Researcher: The target is a bacterial enamine/imine deaminase: MSQVLSTDKAPQAIGPYSQGRIVGNLLFASGQVAINPKTGELKGDISEQTHQAMQNVVALVEAAGADVSKIVKTTCFLKNMSDFAVFNEIYASYLKAPYPARSCVAVAELPKGALCEIEVVVDLRK

The starting nanobody, numbered sequentially along its chain, is: QVQLQESGGGLVQAGGSLRLSCAASGSDISDDAMGWYRQAPGKQREFVAISYKGTTVYAGSVKGRFTISRDNAKNTVYLQMNSLEPEDTAVYYCNVVANYKLYWGQGTQVTVSA

A model of the two together, with the target as the first chain:
């Protein structure tokens, strides 16, 4: 049986999606933009947005009973690839080796004018 | 758990220099990412510099003028600010990501007069 992940510590799902779905031992988390889960606001430059997006990711991972070492895949979307160096240093600061497999691409637009979005898959096995 | 204390701010004339310090207590931050940010009145906080595992990245507006560095023996990070301009006037904050948590200092005021 798949499970729906839900937590108040990450932005609420306000559309036809879940914050995460657990299928077998895998968490598939929704992509995280830099929405503050308490205020609902999205603001700041790429550095502040990367911090908030990664904190939202950590909140989802912890809600599933895991930690960041269990993230096995990330997909990173940037509005501007010129932001990669700043994005990458902050992204890395929230993770530990061995690092997840990663795709990183630039996109035409992100929801709410976001500068980045981060999607993860987590292996919940102990 | 980590406490950060900035110092070294003050009033300086355009073209001058300041060195900001950020002393950490409660945990050794030698291997953690450290960043400097600034906020001018009425503006959003903006990125200045980050240092992590031998790599540094600077905002374009400060590249070549500002240098981030560390003294691990003192558990302290620095921002050397040269060729200061009135546009650099702001409260400067340091932060660190330790154990997956973001910690901020209280800030130090830098004022650059024309």
């Amino acid at each position: 049986m798949s499970q729906v992940l839900s937590t108040d510590k990450a932005p609420q799902a306000i559309g036809p999606y879940s914050q995460g779905r657990i299928v077998g031992n895998l968490l598939f988390a929704s992509g995280q933009v830099a929405i503050n889960p308490k205020t609902g606001e999205l603001k700041g430059d790429i550095s502040e947005q990367t911090h908030q997006a990664m904190q939202n990711v950590v909140a989802l991972v912890e809600a599933a009973g895991a930690d960041v070492s269990k993230i096995v895949k990330t997909t990173c979307f940037l509005k501007n690839m010129s932001d990669f160096a700043v994005f990458n240093e902050i992204y890395a600061s929230y993770l530990k080796a061995p690092y997840p497999a990663r795709s990183c691409v630039a996109v035409a637009e992100l929801p709410k004018g976001a500068l980045c979005e981060i999607e993860v898959v987590v292996d919940l096995r102990k | 758990q980590v406490q950060l204390q900035e110092s070294g701010g003050g009033l300086v004339q355009a073209g001058g220099s300041l060195r900001l310090s950020c002393a950490a207590s409660g945990s050794d931050i030698s291997d953690d990412a450290m960043g400097w940010y600034r906020q001018a009145p009425g503006k959003q906080r903006e990125f200045v510099a980050i240092s992590y595992k031998g790599t540094t990245v600077y905002a374009g507006s400060v590249k070549g003028r500002f240098t981030i560095s560390r003294d691990n023996a003192k558990n302290t990070v620095y921002l050397q600010m040269n060729s200061l301009e009135p546009e650099d006037t702001a409260v400067y904050y340091c932060n660190v990501v330790a154990n997956y948590k973001l910690y901020w200092g209280q800030g130090t005021q830098v004022t650059v007069s024309a």

Modeller: Every structure and outcome here comes from computation, with nothing measured in a lab.

Researcher: What does the first round, p.Tyr52His in the binder's CDR2, do?

Modeller: Predicted affinity rises. Tyrosine rests against Ala92 and Ser93 on a target helix. Histidine keeps that packing and adds a hydrogen bond to the target's Glu89, probably because its smaller ring puts a donor within reach of the carboxylate. This becomes the working design.

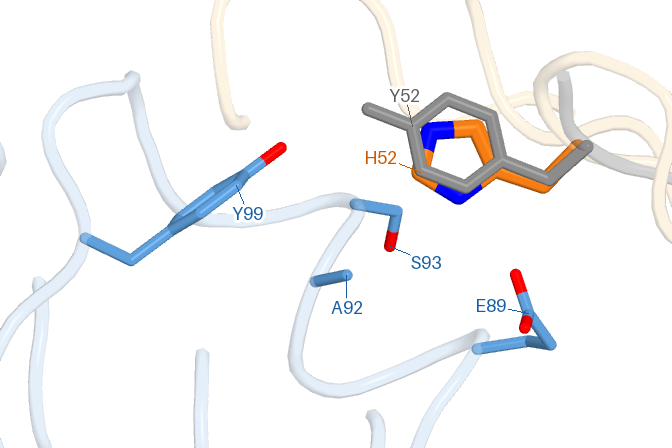
The p.Tyr52His swap, old side chain gray and new orange, with target Glu89, Ala92, Ser93 and Tyr99 in blue. The close-ups each come from a single predicted structure, whose polar contacts are dashed; the discussion ignores those that don't recur across predictions.

Researcher: And p.Val57Gly, further along CDR2?

Modeller: It is predicted to be severely damaging. Valine covers the target's Ala85 and Val86, and with glycine no reliable binding arrangement emerges. Removing the side chain presumably leaves that nonpolar patch bare and may loosen the backbone. Valine stays.

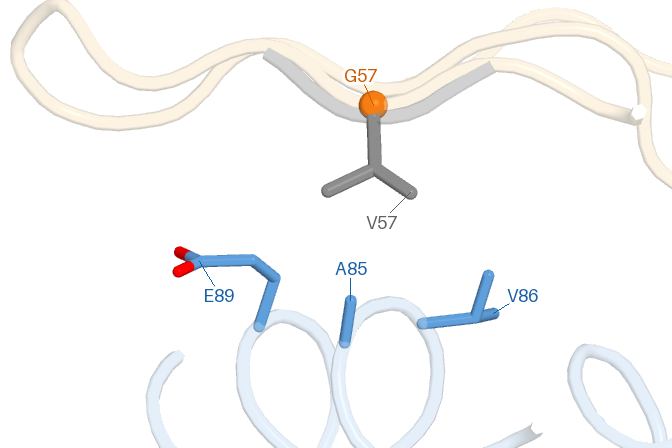
The p.Val57Gly variant laid onto the earlier pose, by target Ala85, Val86 and Glu89.

Researcher: What about p.His52Thr?

Modeller: Predicted affinity falls steeply. Threonine still hydrogen-bonds to the target's Glu89, and the binder's Val57 gains contact there, but the packing on target Ala92 and Ser93 disappears. The bond alone seems insufficient without a ring lying against the helix. We keep histidine.

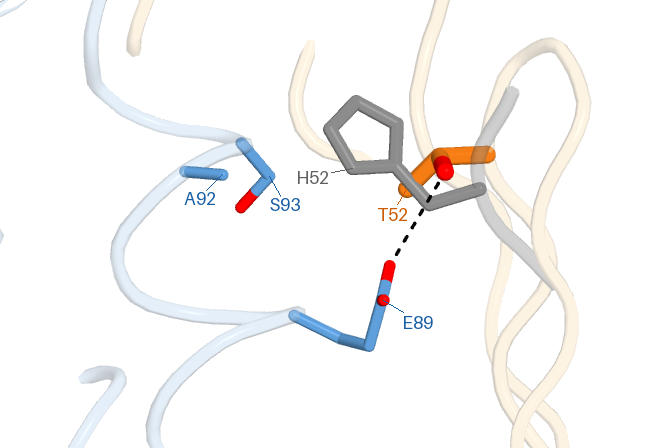
Close-up of p.His52Thr with target Glu89, Ala92 and Ser93.

Researcher: How does p.Tyr100Val, in CDR3, fare?

Modeller: This swap is predicted to be advantageous. Tyrosine touches the target's Val68, Tyr94, Leu95 and Lys96. Valine gives up the last two but reaches target Val58, suggesting that a compact side chain settles better into this largely nonpolar spot. It joins His52 in the working design.

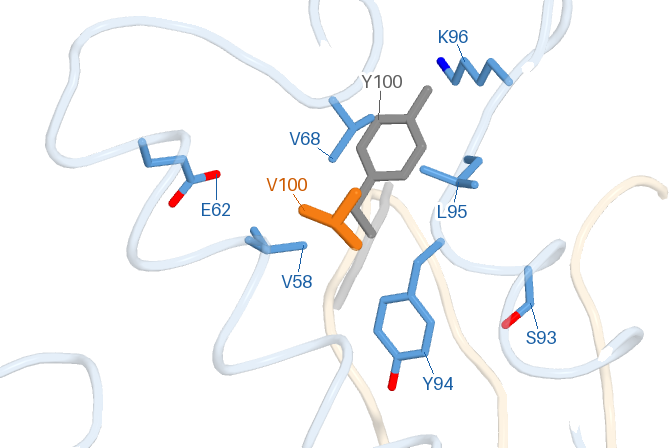
Close-up of p.Tyr100Val with target Val58, Val68, Tyr94, Leu95 and Lys96.

Researcher: Staying in CDR3, what comes of p.Val97Ile?

Modeller: A large fall in predicted affinity. Isoleucine retains valine's contacts with target Ser93 and Tyr94 and also meets target His51, but the binder's His52 loses its bond to target Glu89. The extra carbon may crowd a snug site and shift the binder. Valine remains.

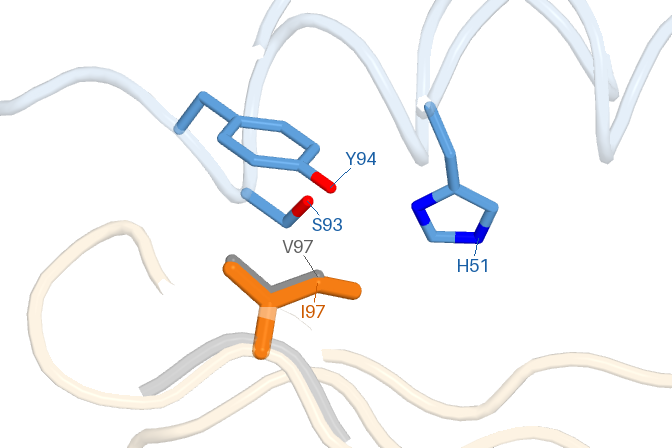
Close-up of p.Val97Ile with target His51, Ser93 and Tyr94.

Researcher: What happens with the charge reversal p.Lys53Glu in CDR2?

Modeller: It is predicted to be tolerated, with no real change. Either side chain only grazes Tyr99 in a target loop, so charge seems to matter little here. The binder's Gln44 loses its hydrogen bond to the backbone of target Gly44, without evident cost. We stay with lysine.

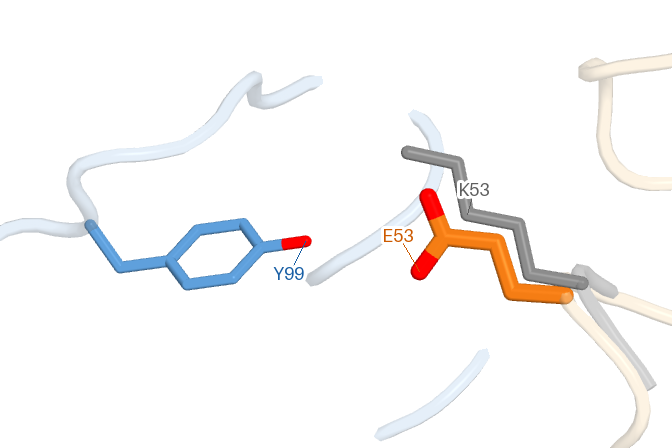
Close-up of p.Lys53Glu with target Tyr99.

Researcher: What does p.Val57Ser do?

Modeller: Predicted affinity drops sharply. Where valine sits against target Ala85 and Val86, serine merely brushes Ala85 and Glu89, and the binder's His52 no longer bonds to Glu89. A small polar group is probably poor cover for this patch, so the swap is dropped.

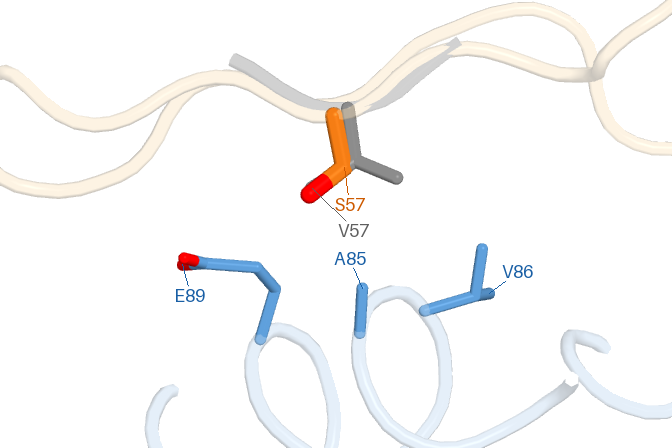
Close-up of p.Val57Ser with target Ala85, Val86 and Glu89.

Researcher: And p.Val57Pro?

Modeller: That is predicted to be heavily damaging too. Proline leans on target Glu89 and leaves Ala85 and Val86. Although nonpolar, its ring curls back onto the backbone, which may both limit its reach and distort the chain. Valine is retained.

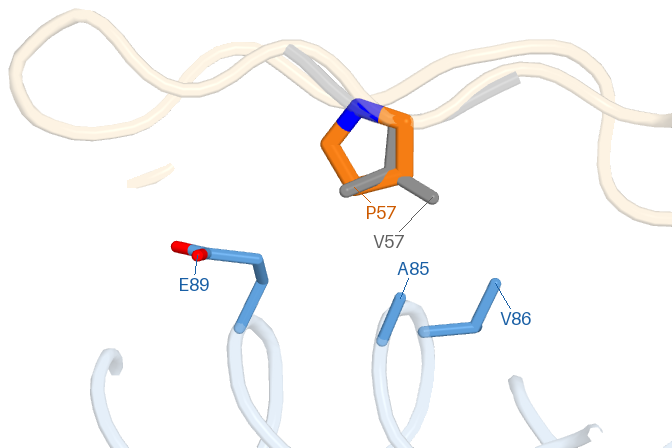
Close-up of p.Val57Pro with target Ala85, Val86 and Glu89.

Researcher: What if p.His52Tyr restores the original residue, now alongside Val100?

Modeller: Predicted affinity falls. Tyrosine packs against target Ala92 and Ser93 but lacks the bond to Glu89. Elsewhere, binder Tyr37 gains a hydrogen bond to target Ser47, binder Val57 meets Glu89, and binder Gln44 loses its bond. Histidine stays, apparently because it alone of the residues tried supplies both packing and the Glu89 bond.

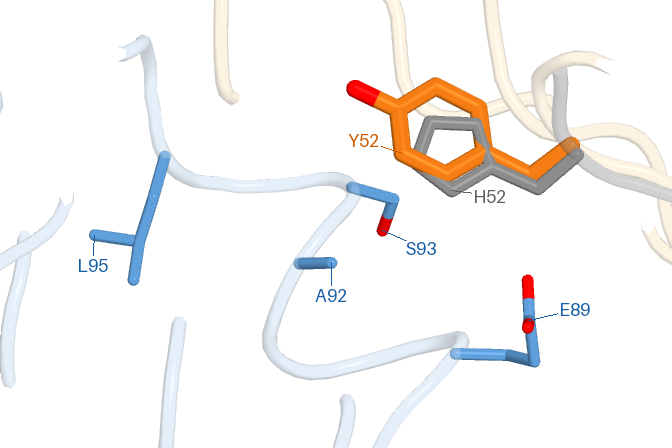
Close-up of p.His52Tyr with target Glu89, Ala92, Ser93 and Leu95.

Researcher: How about p.Ile50Lys in CDR2?

Modeller: The prediction is for severe damage. Isoleucine lies against the target's Glu89 and Ile90, whereas the lysine variant cannot be placed on the target with any confidence. Despite the nearby glutamate, burying a charge beside Ile90 is probably costly. We keep isoleucine.

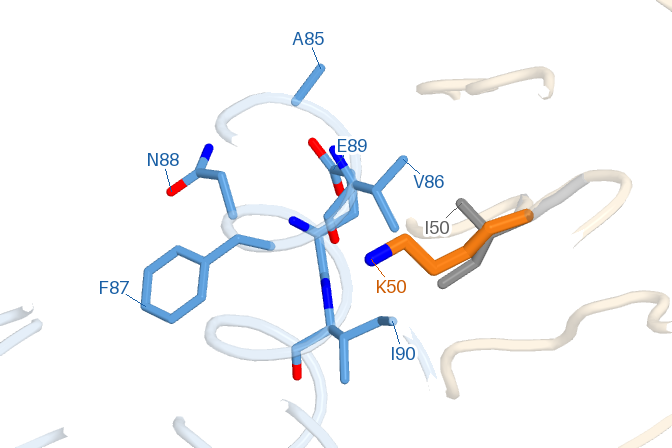
The p.Ile50Lys variant laid onto the earlier pose, by target Val86, Glu89 and Ile90.

Researcher: What is the outcome of p.Val57Leu?

Modeller: Predicted affinity holds level. Leucine preserves valine's contacts with target Ala85 and Val86 and extends to Glu89, while binder Arg45 gains packing on target Glu48. Covering the nonpolar patch appears to be what counts, and extra reach adds nothing clear. The working design keeps valine.

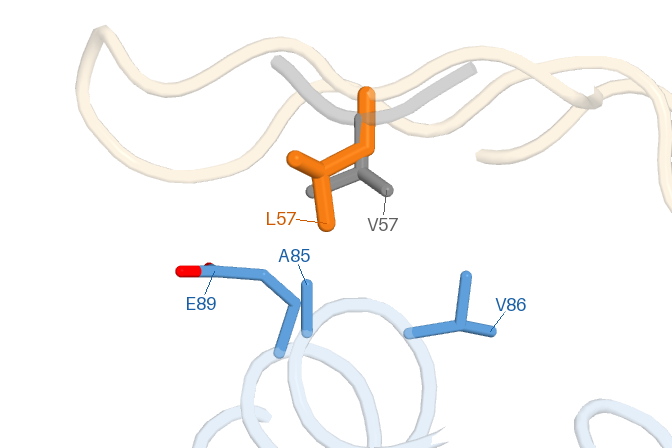
Close-up of p.Val57Leu with target Ala85, Val86 and Glu89.

Researcher: And p.Leu102Glu, in CDR3?

Modeller: Predicted affinity falls a long way. Leucine rests on the target's His51. Glutamate does too, adding hydrogen bonds to His51 and target Gln55, but the binder's Gln44 and His52 lose theirs. The new bonds may not repay the cost of pulling a charged group out of water. Leucine stays.

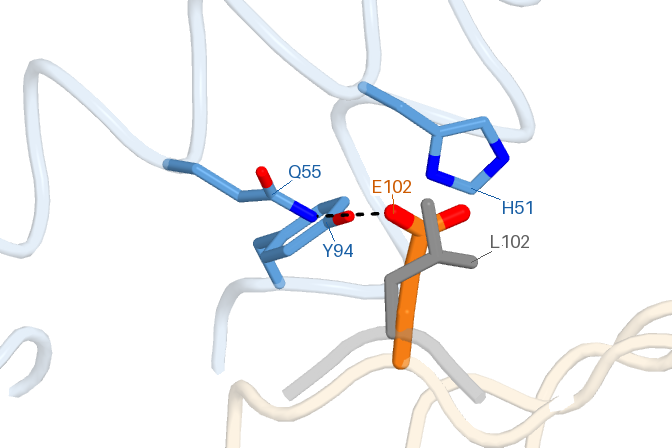
Close-up of p.Leu102Glu with target His51, Gln55 and Tyr94.

Researcher: What does p.Thr55Pro do in CDR2?

Modeller: It is predicted to be damaging. Threonine sits against target Glu89, which proline scarcely reaches, and binder His52 loses both its Glu89 bond and its contact with target Ala92. Proline's rigid backbone may reshape the loop that positions the histidine. Threonine remains.

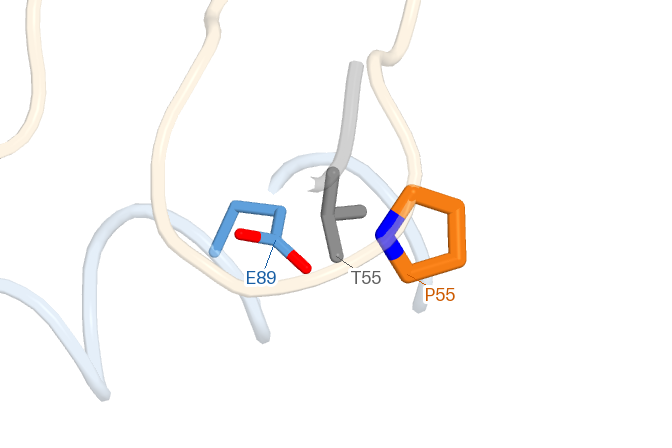
Close-up of p.Thr55Pro with target Glu89.

Researcher: How does p.Val100Ser compare?

Modeller: The swap is predicted to be tolerated, neither gaining nor losing. Serine keeps valine's contact with target Val58, gives up Val68, and trades packing on Tyr94 for a hydrogen bond to its backbone. Small size therefore seems more important here than nonpolar character. We carry on with valine.

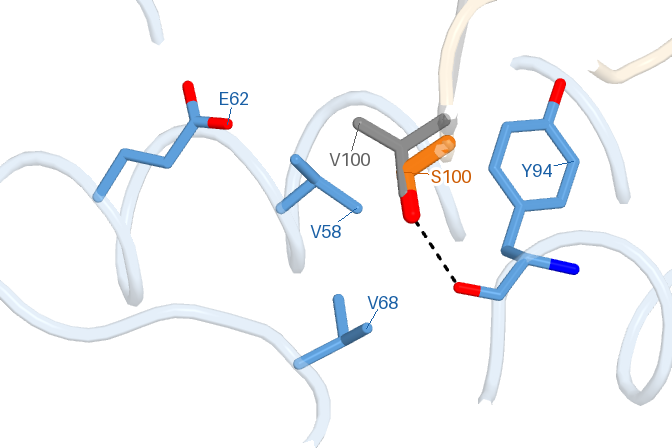
Close-up of p.Val100Ser with target Val58, Glu62, Val68 and Tyr94.

Researcher: What about p.Ile50Phe?

Modeller: Predicted affinity falls markedly. Phenylalanine still touches target Glu89 and Ile90, but binder His52 loses its hold on Glu89 and Ala92, and binder Gln44 loses its bond. Binder Tyr37 and Arg45 gain contacts with target Ser47 and Glu48, hinting that the bulky ring tilts the whole binder. Isoleucine stays.

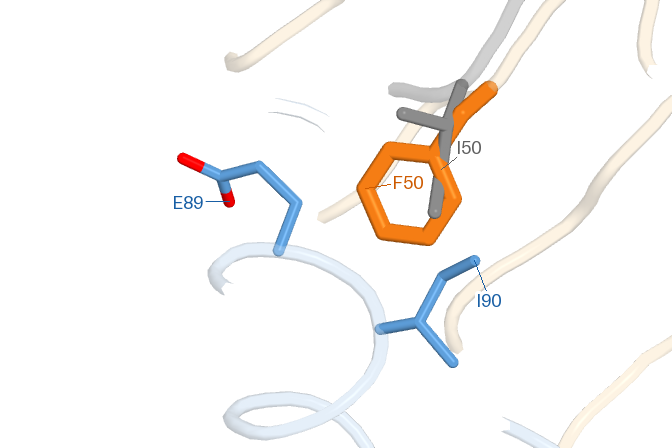
Close-up of p.Ile50Phe with target Glu89 and Ile90.

Researcher: And p.Leu102Asn?

Modeller: Predicted affinity goes down, though less than with glutamate. Asparagine keeps the packing on target His51 and adds a hydrogen bond, so the contacts alone don't explain the loss. Both swaps suggest that nonpolar cover suits this spot better than polar bonding. Leucine is kept.

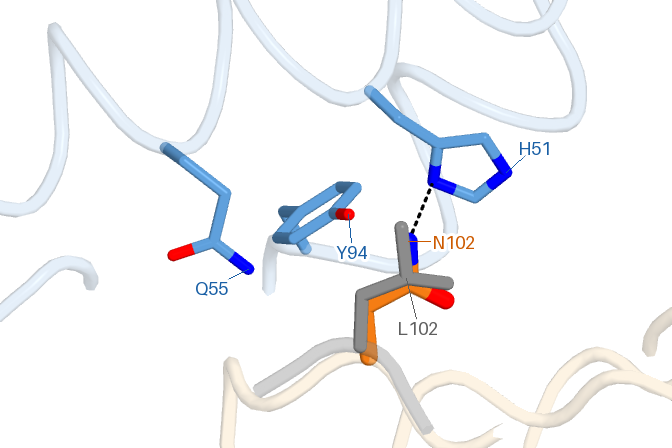
Close-up of p.Leu102Asn with target His51, Gln55 and Tyr94.

Researcher: What comes of p.Asn95Gly, at the base of CDR3?

Modeller: This is predicted to be damaging. Asparagine only skims target His51, and glycine makes no lasting contact. So small a change in contacts hardly accounts for the result; perhaps glycine leaves CDR3 less well supported. Asparagine remains.

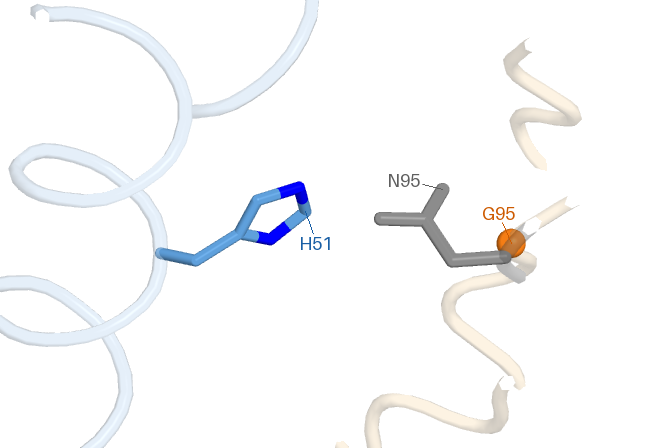
Close-up of p.Asn95Gly with target His51.

Researcher: What does p.Val97Gly do?

Modeller: Predicted affinity plunges. Valine's side chain, which lies against target Ser93 and Tyr94, is gone, and no dependable complex is modelled. With isoleucine also faring badly, this site seems to need filling to just the right size. We keep valine.

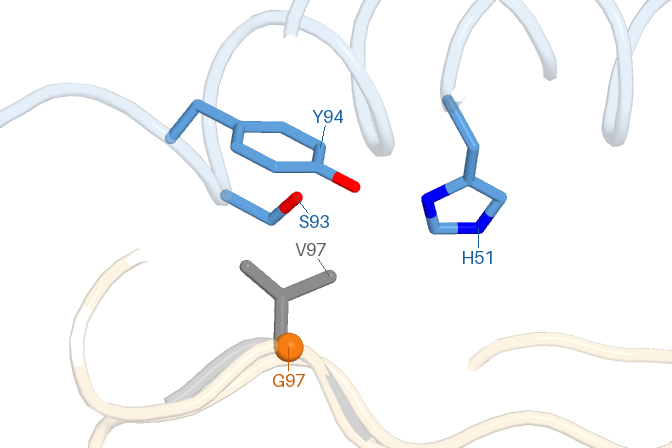
The p.Val97Gly variant laid onto the earlier pose, by target His51, Ser93 and Tyr94.

Researcher: And p.Ile50Arg?

Modeller: It is predicted to be strongly damaging. Arginine keeps the packing on target Glu89 and Ile90 and hydrogen-bonds to target His51 and Ser93, while binder Tyr37 and Arg45 gain contacts around target Ser47 and Glu48. However, binder Ala33, His52 and Thr55 lose their packing on target Ser93, Ala92 and Glu89, respectively. Like lysine and phenylalanine, it probably fits poorly in a space suited to a compact aliphatic group. Isoleucine stays.

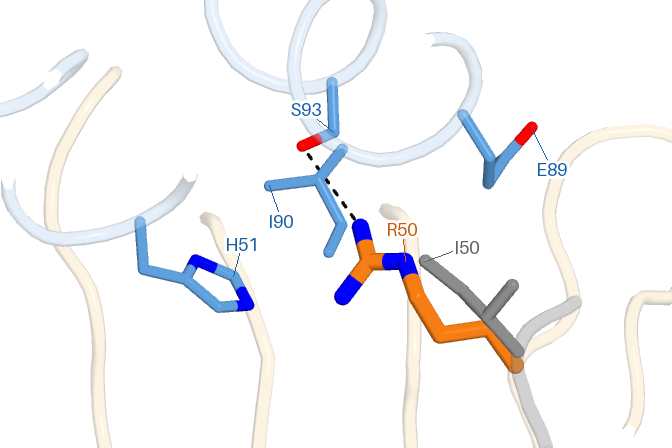
Close-up of p.Ile50Arg with target His51, Glu89, Ile90 and Ser93.

Researcher: Which design comes out best overall?

Modeller: The one carrying p.Tyr52His/p.Tyr100Val. Its predicted affinity is far above the start's, and its interface is modelled with confidence. Its sequence is: QVQLQESGGGLVQAGGSLRLSCAASGSDISDDAMGWYRQAPGKQREFVAISHKGTTVYAGSVKGRFTISRDNAKNTVYLQMNSLEPEDTAVYYCNVVANVKLYWGQGTQVTVSA

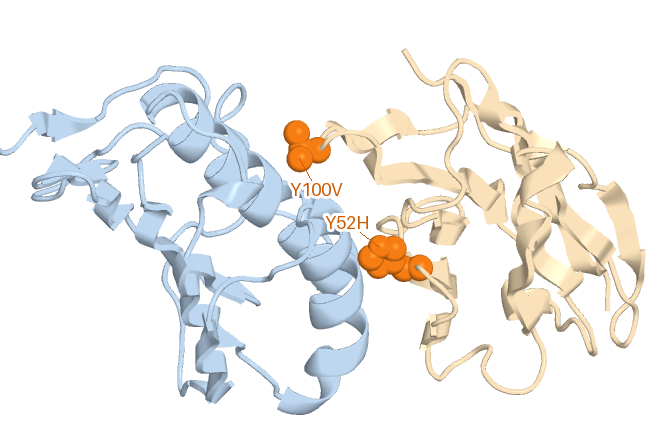
The whole final complex, target pale blue and binder pale orange, with the side chains changed from the start as orange spheres.

Researcher: So what does this target want from a binder?

Modeller: The predictions favor close-fitting side chains along the target's helical stretch from Ala85 to Tyr94. On the binder, that means isoleucine at 50 against Glu89 and Ile90, valine or leucine at 57 over Ala85 and Val86, and valine at 97 against Ser93 and Tyr94. Histidine suits 52, combining packing with a bond to Glu89, and Thr55 lies alongside. Position 100 prefers a small residue, valine or serine, near target Val58, and 102 prefers leucine on target His51. Position 53 accepts either charge.

The binder's framework also takes part, though no swap tests it: Tyr37 hydrogen-bonds to target His51, Arg45 forms a salt bridge with target Glu48, and Phe47 contacts target Asp45, Ser47 and Val86.

The predictions argue against glycine at binder positions 57, 95 and 97, proline at 55 and 57, serine at 57, extra bulk at 50 and 97, positive charge at 50 and polar replacements at 102. They favor a new hydrogen bond where the surrounding fit survives, and even then it is no guarantee of a gain.